User: What are the target and the starting design, and how do they fit together?

Target, small ribosomal subunit protein uS17 from Desulfurellales: MSKLIKEGVVVSDKMDKTIVVEVETLIEHPKFHKYIKRRKKFKVHDEKNEARKGDRVKFIECRPISKDKHFRLLEITEKYVGLGDER

Starting minibinder, 90 residues: SEEELIRKMRKLIRKLKYIAEVIIFSIEKIVEIREEIIEIIREGGGSEEARMMVMELIEQLERLFRNLKKARKVFRRVTERLLKVMRKMQ

Computed backbone of the complex, before any changes:
């Protein structure tokens, strides 16, 4: 079994049992031979509503839960703590 | 204005509770990662696969320690705000 584990930061937790996770990768620009950052967002199933905006999480591809939800939460690796009035 | 101070105090207490939960989560995770690192070394020794797995876990540990340091700072600041509100209520 070789499904890849992805890791990123939760950027939205407003939907029931669904989080949006942003993953940053480095991509080599084919023309300039330099690395640039690319950010992708994934809708990730969070059955127990455990993850919150700002948390760092690992997730994996799974059978489609809906048309646009093909990933499920594996683990929260870090809980968010911010200064001031967030959360 | 006494009602407003009580409301602000309750909000600050809820923030402290959350920060404490983050601290507890982080400590529990650090313990788990330490145990996982020891097991990987015991089973895999010095293999390249074991080294790569350990390096990923060390990176996670470093992030958790930074998060704990931040949580401690936030806890202190919220505590200071709470004490100011309590002084106003006298």

Expert: Two binder helices lie against a target strand and the loop after it. On helix 1, Y18 hydrogen-bonds to the backbone of target Y80, V22 and F25 rest against the I76 to K79 stretch, and K29 pairs with E75. On helix 2, Q60 meets target T77, R63 pairs with E7, N67 bonds to the K79 backbone, and K70, A71 and V74 gather around V81. All structures and binding changes here are computed, not measured. The best design at each point is the template for the next mutant.

User: Binder K70, on helix 2, leans on target V81. Is K70N predicted to sacrifice binding strength?

Expert: No, predicted strength improves, and this becomes the template. N70 has no lasting target contact, but binder I19 and V22 now reach V81. Binder Y18 switches its bond to target K79, R63 leaves E7, and Q60 leaves T77. The shorter side chain may let the helices settle differently around the loop.

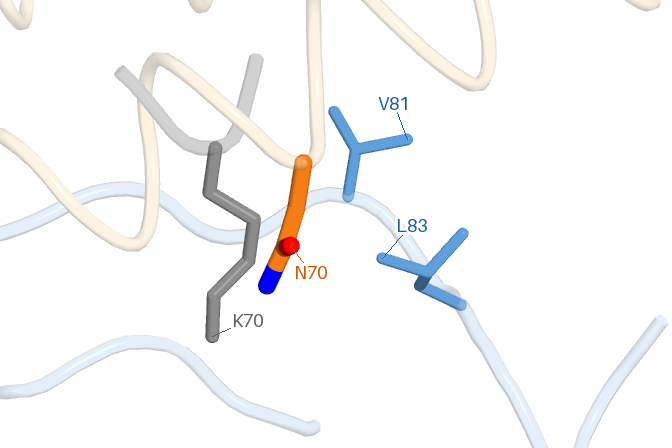
K70N near target V81 and L83, with the old side chain gray, the new one orange and target residues blue. Dashes in these pictures mark polar contacts in a single prediction; only those that persist from model to model count as bonds in the text.

User: Binder K29 forms a salt bridge with target E75 and touches T77. Identify the predicted impact of K29L.

Expert: Predicted binding strength decreases, so K29 stays. Leucine only grazes target T77 and E78, and binder N67 loses its backbone bond. New contacts with the target's tail do not compensate. The likely cost is the charge pair, which leucine cannot form.

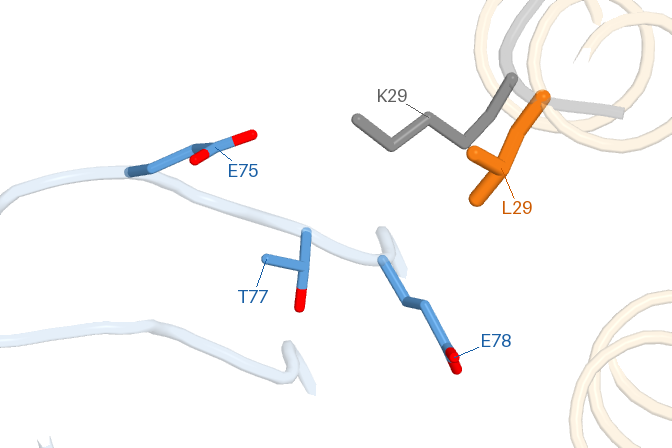
K29L with target E75, T77 and E78.

User: Binder F25 lies across target I76 through K79. Is F25Y expected to bind less well than the template?

Expert: Yes, weaker binding is predicted. Tyrosine hydrogen-bonds to the I76 backbone and still touches T77 through K79, while binder Y18 loses its bond to K79. Perhaps the new bond does not repay the cost of taking the hydroxyl out of water.

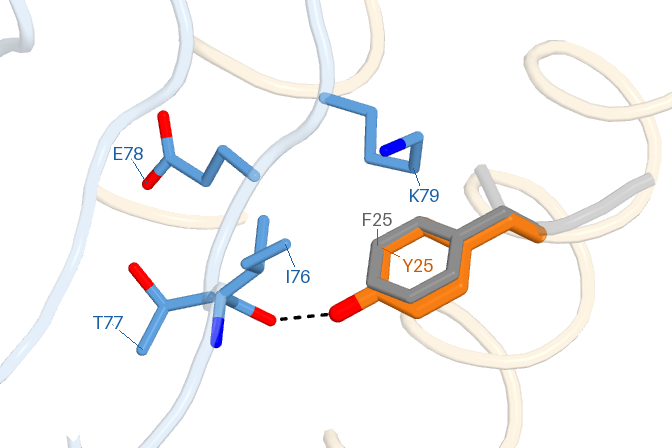
F25Y with target I76 through K79.

User: Binder R63 now pairs with target E78 and lies against the like-charged R56, while N67 bonds to the K79 backbone. In the model, does R63W/N67D tighten or loosen the complex?

Expert: It loosens the modelled complex greatly, leaving no reliable placement for the binder. Removing a positive charge and adding a negative one near target E78 is plausibly unfavorable, though this mutant cannot apportion the blame.

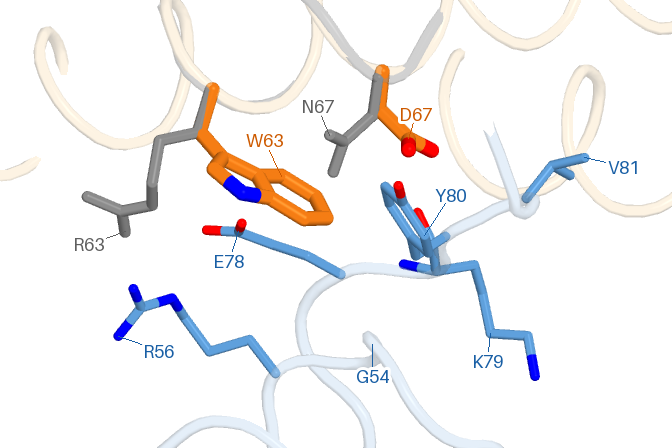
R63W/N67D laid onto the template's pose, near target R56, E78 and K79.

User: Binder F25 covers target I76 through K79, and A71 just brushes V81. Up, down or flat: how does F25W/A71E affect predicted binding?

Expert: Down, sharply, with no trustworthy arrangement of the complex. Tryptophan may be too bulky, or glutamate may put a charge too near the nonpolar V81. Neither change is tested alone.

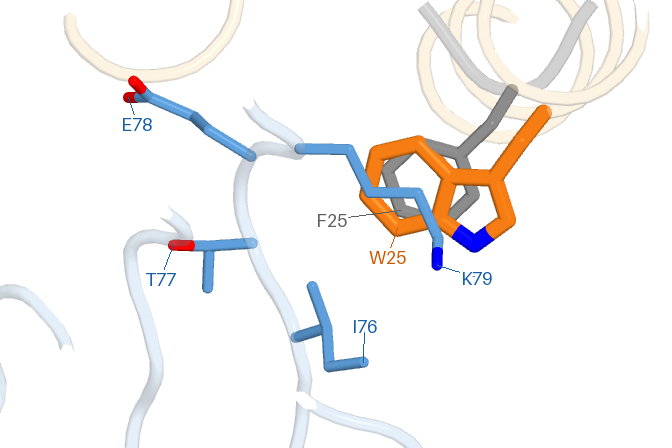
F25W, one of the paired changes, with target I76 through K79.

User: Binder R63 touches target R56 and pairs with E78. Is R63N alone predicted to sacrifice strength?

Expert: Yes, predicted strength is sacrificed. The short, neutral asparagine hardly reaches E78, although binder V74 gains contact with target G82. The salt bridge apparently outweighs any repulsion from R56, and R63 stays.

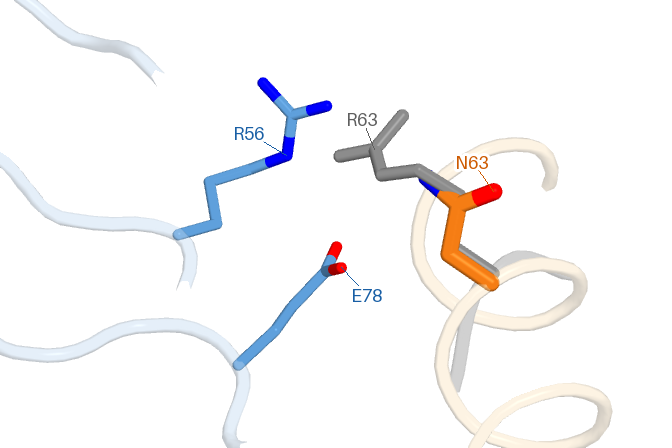
R63N with target R56 and E78.

User: Binder L64, on helix 2, rests against target E78. What is the predicted impact of L64M?

Expert: Predicted strength is essentially unaffected, and the template stands. Methionine keeps the E78 contact, while binder F25 slips off target T77. Either nonpolar side chain seems adequate here.

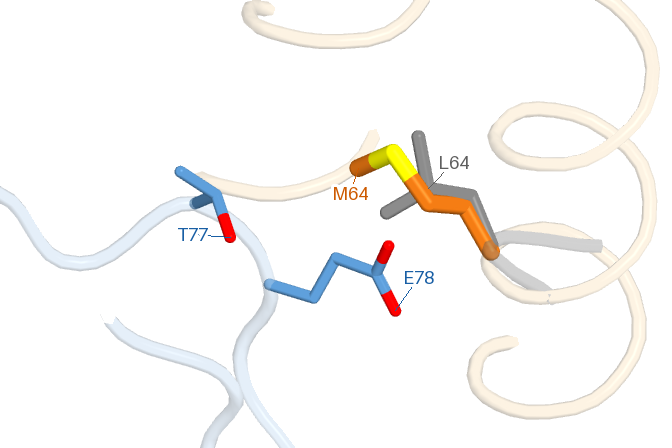
L64M with target T77 and E78.

User: Binder F25 spans target I76 through K79, and N70 has no persistent contact. Is weaker binding predicted for F25Y/N70Q?

Expert: Yes, weaker binding is expected. Q70 hydrogen-bonds to target Y80 and the V81 backbone. Y25 again bonds to the I76 backbone, but no longer lies against T77 or E78, and binder K29 also leaves T77. Since F25Y alone lowers predicted binding, tyrosine is the likely culprit; glutamine's own effect remains unknown.

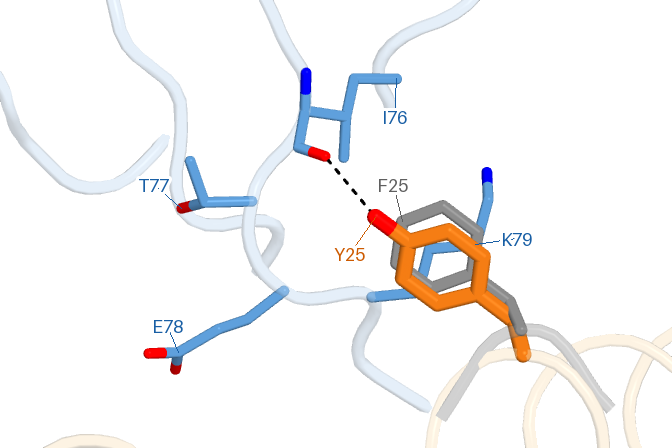
F25Y, one of the paired changes, beside target I76 through K79.

User: On helix 1, binder K8 is clear of the target and I19 touches V81. Does K8R/I19A tighten or loosen the modelled complex?

Expert: It tightens the modelled complex and becomes the template. R8 remains clear and A19 only skims V81, but binder V22 gains target Y80, and V74 gains G82. A smaller residue at 19 may let the loop nestle closer, though the two changes are not separated.

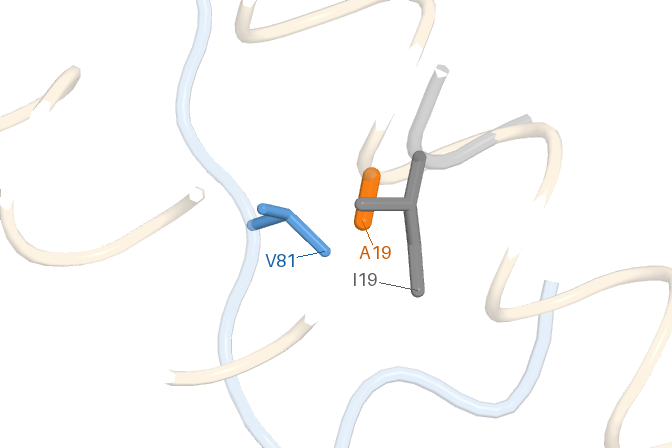
I19A, one of the paired changes, with target V81.

User: Binder N67 bonds to the backbone of target K79. Is predicted binding up, down or flat with N67R?

Expert: Up, and N67R joins the template. Arginine keeps that bond, adds another to the target G54 backbone, and forms a salt bridge with E78 while lying along E78 and K79. Binder K15 also bonds to the G82 backbone. Arginine's reach and positive, hydrogen-donating tip probably suit this cluster of acidic and backbone oxygens.

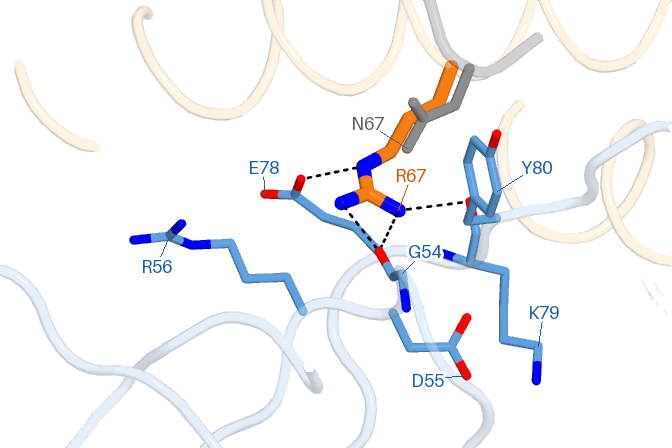
N67R with target G54, R56, E78 and K79.

User: Binder K11, on helix 1, makes no regular target contact. Is K11R predicted to cost strength?

Expert: No, predicted strength is preserved, and the template is unchanged. R11 stays off the target too. Binder K15 loses its bond to G82, suggesting that this bond matters little.

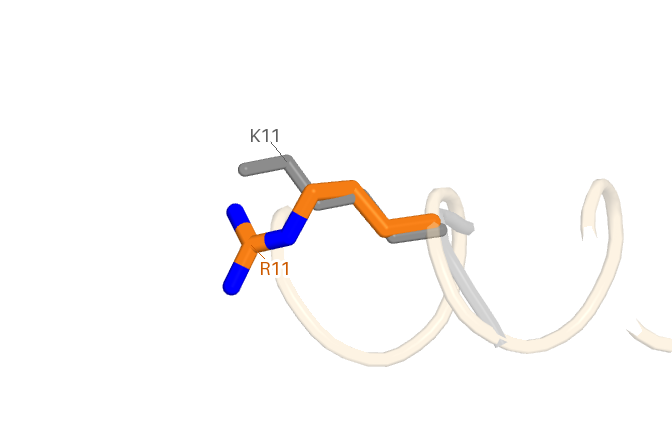
K11R, with no target residue close enough to draw.

User: Binder I13 sits away from the target, and V78, on helix 2, grazes target L83. Identify the predicted impact of I13R/V78L.

Expert: Predicted strength is about the same, so neither is kept. R13 stays clear, L78 meets L83 more fully, and binder K15 again loses its bond. Extra nonpolar contact at this edge brings no evident gain.

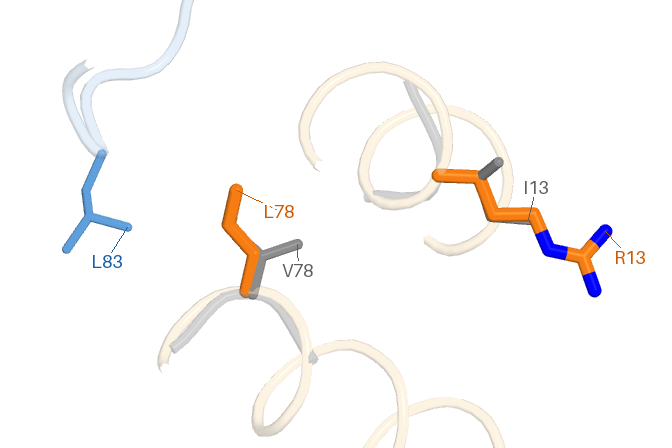
I13R/V78L with target L83.

User: Binder R10, on helix 1, has no steady partner on the target. Is R10E expected to bind less well?

Expert: No, comparable binding is predicted, and R10 stays. Glutamate finds no partner either, so the charge reversal is probably too remote to matter.

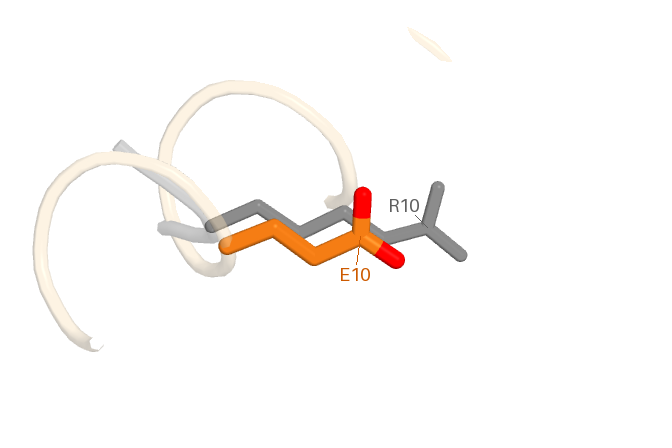
R10E, with no target residue near enough to show.

User: Binder R63 still pairs with target E78 beside R56. Does R63Y tighten or loosen the modelled complex?

Expert: It loosens it greatly, and the prediction offers no dependable binding position. Like asparagine, tyrosine cannot form the salt bridge, and its rigid ring may also crowd the site. That fits the poor prediction for the mutant carrying R63W.

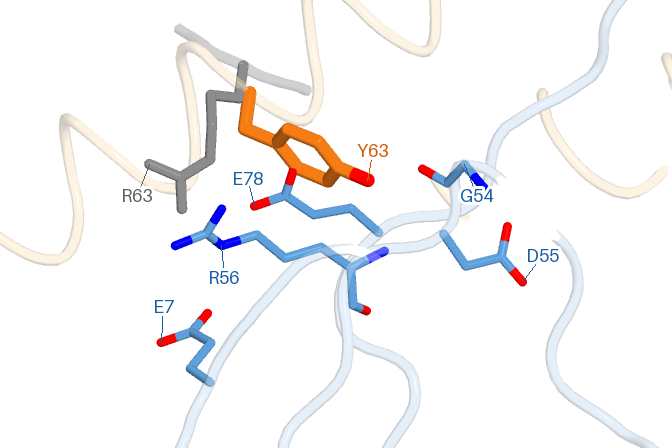
R63Y laid onto the template's pose, near target E7, R56 and E78.

User: Binder E3 and E39, on helix 1, lie outside the interface. Is predicted binding up, down or flat with E3A/E39R?

Expert: Flat, so neither is adopted. The new residues also stay off the target, which probably explains why the shift in charge has so little effect.

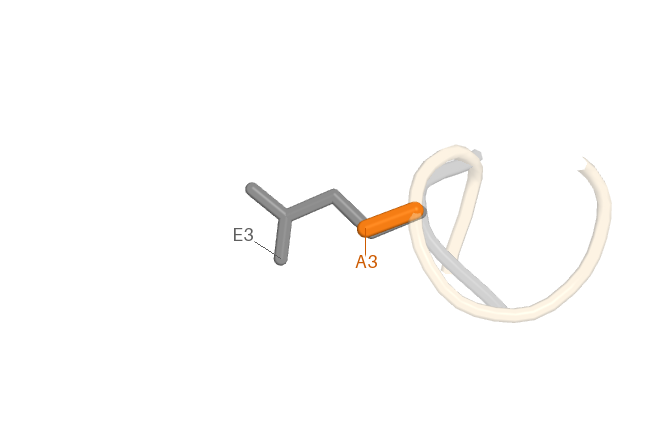
E3A, one of the paired changes, with no target residue in drawing range.

User: Binder E48, early in helix 2, does not engage the target. Is E48P predicted to sacrifice strength?

Expert: No, predicted strength holds, and the template stands. P48 makes no contact either. Proline often disrupts helices but is generally tolerated in their first turn, which may apply here.

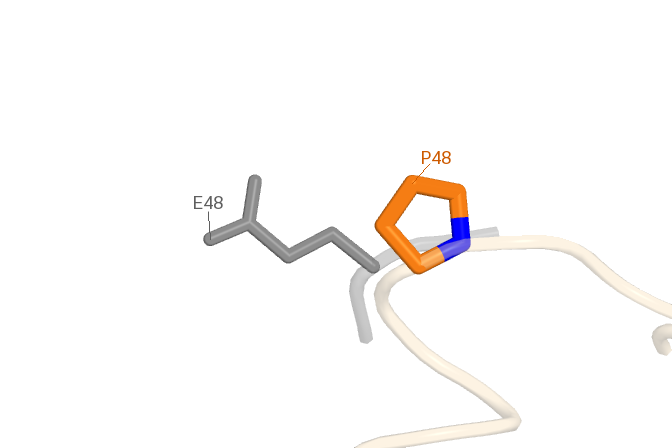
E48P, with no target residue nearby to draw.

User: Binder V31 on helix 1 and E56 on helix 2 have no lasting target contacts. What is the predicted impact of V31A/E56L?

Expert: Predicted strength is largely unaffected, and neither is kept. Both new residues stay clear. Binder Y18 loses its bond to target K79 and Q60 leaves E78, so those contacts appear dispensable.

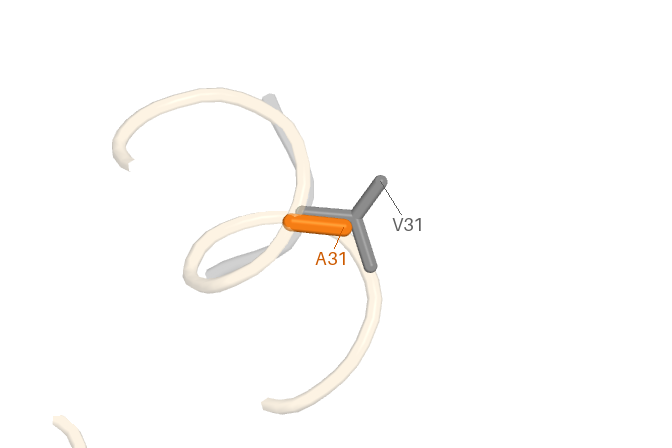
V31A, one of the paired changes, with no target residue close enough to show.

User: Which design comes out best overall?

Expert: The one carrying K8R/I19A/N67R/K70N. It is predicted to bind far better than the start, with a confidently modelled interface in which binder N70 now bonds to the backbone of target V81.

Final sequence: SEEELIRRMRKLIRKLKYAAEVIIFSIEKIVEIREEIIEIIREGGGSEEARMMVMELIEQLERLFRRLKNARKVFRRVTERLLKVMRKMQ

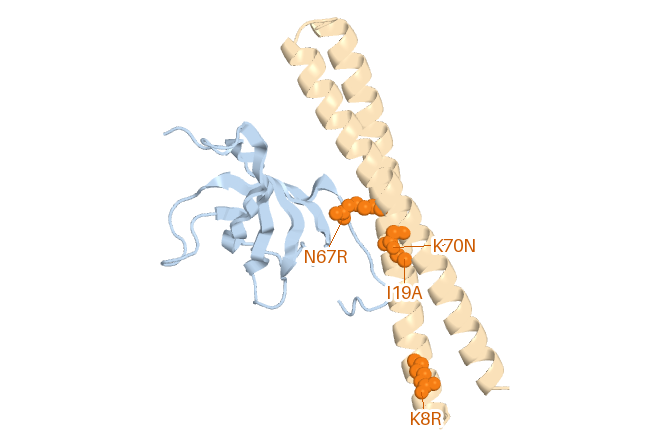
The final complex, with the target pale blue, the binder pale orange and side chains that differ from the start as orange spheres.

User: What does this target want from a binder?

Expert: The predictions favor long, positive side chains facing the strand's acidic residues: binder K29 for target E75, and R63 and R67 for E78, with R67 also reaching backbone oxygens. They favor phenylalanine at 25 over target I76 through K79, and leucine or methionine at 64. Around target V81, the best design uses Y18, V22 and V74, with compact residues at 19 and 70, although the support for A19 comes from a paired change.

The predictions argue against leucine at 29, tyrosine at 25, and neutral replacements at 63, especially aromatic ones. F25W/A71E and R63W/N67D are also combinations to avoid. Changes confined to positions away from the interface do little, and an added hydrogen bond does not by itself mean better predicted binding.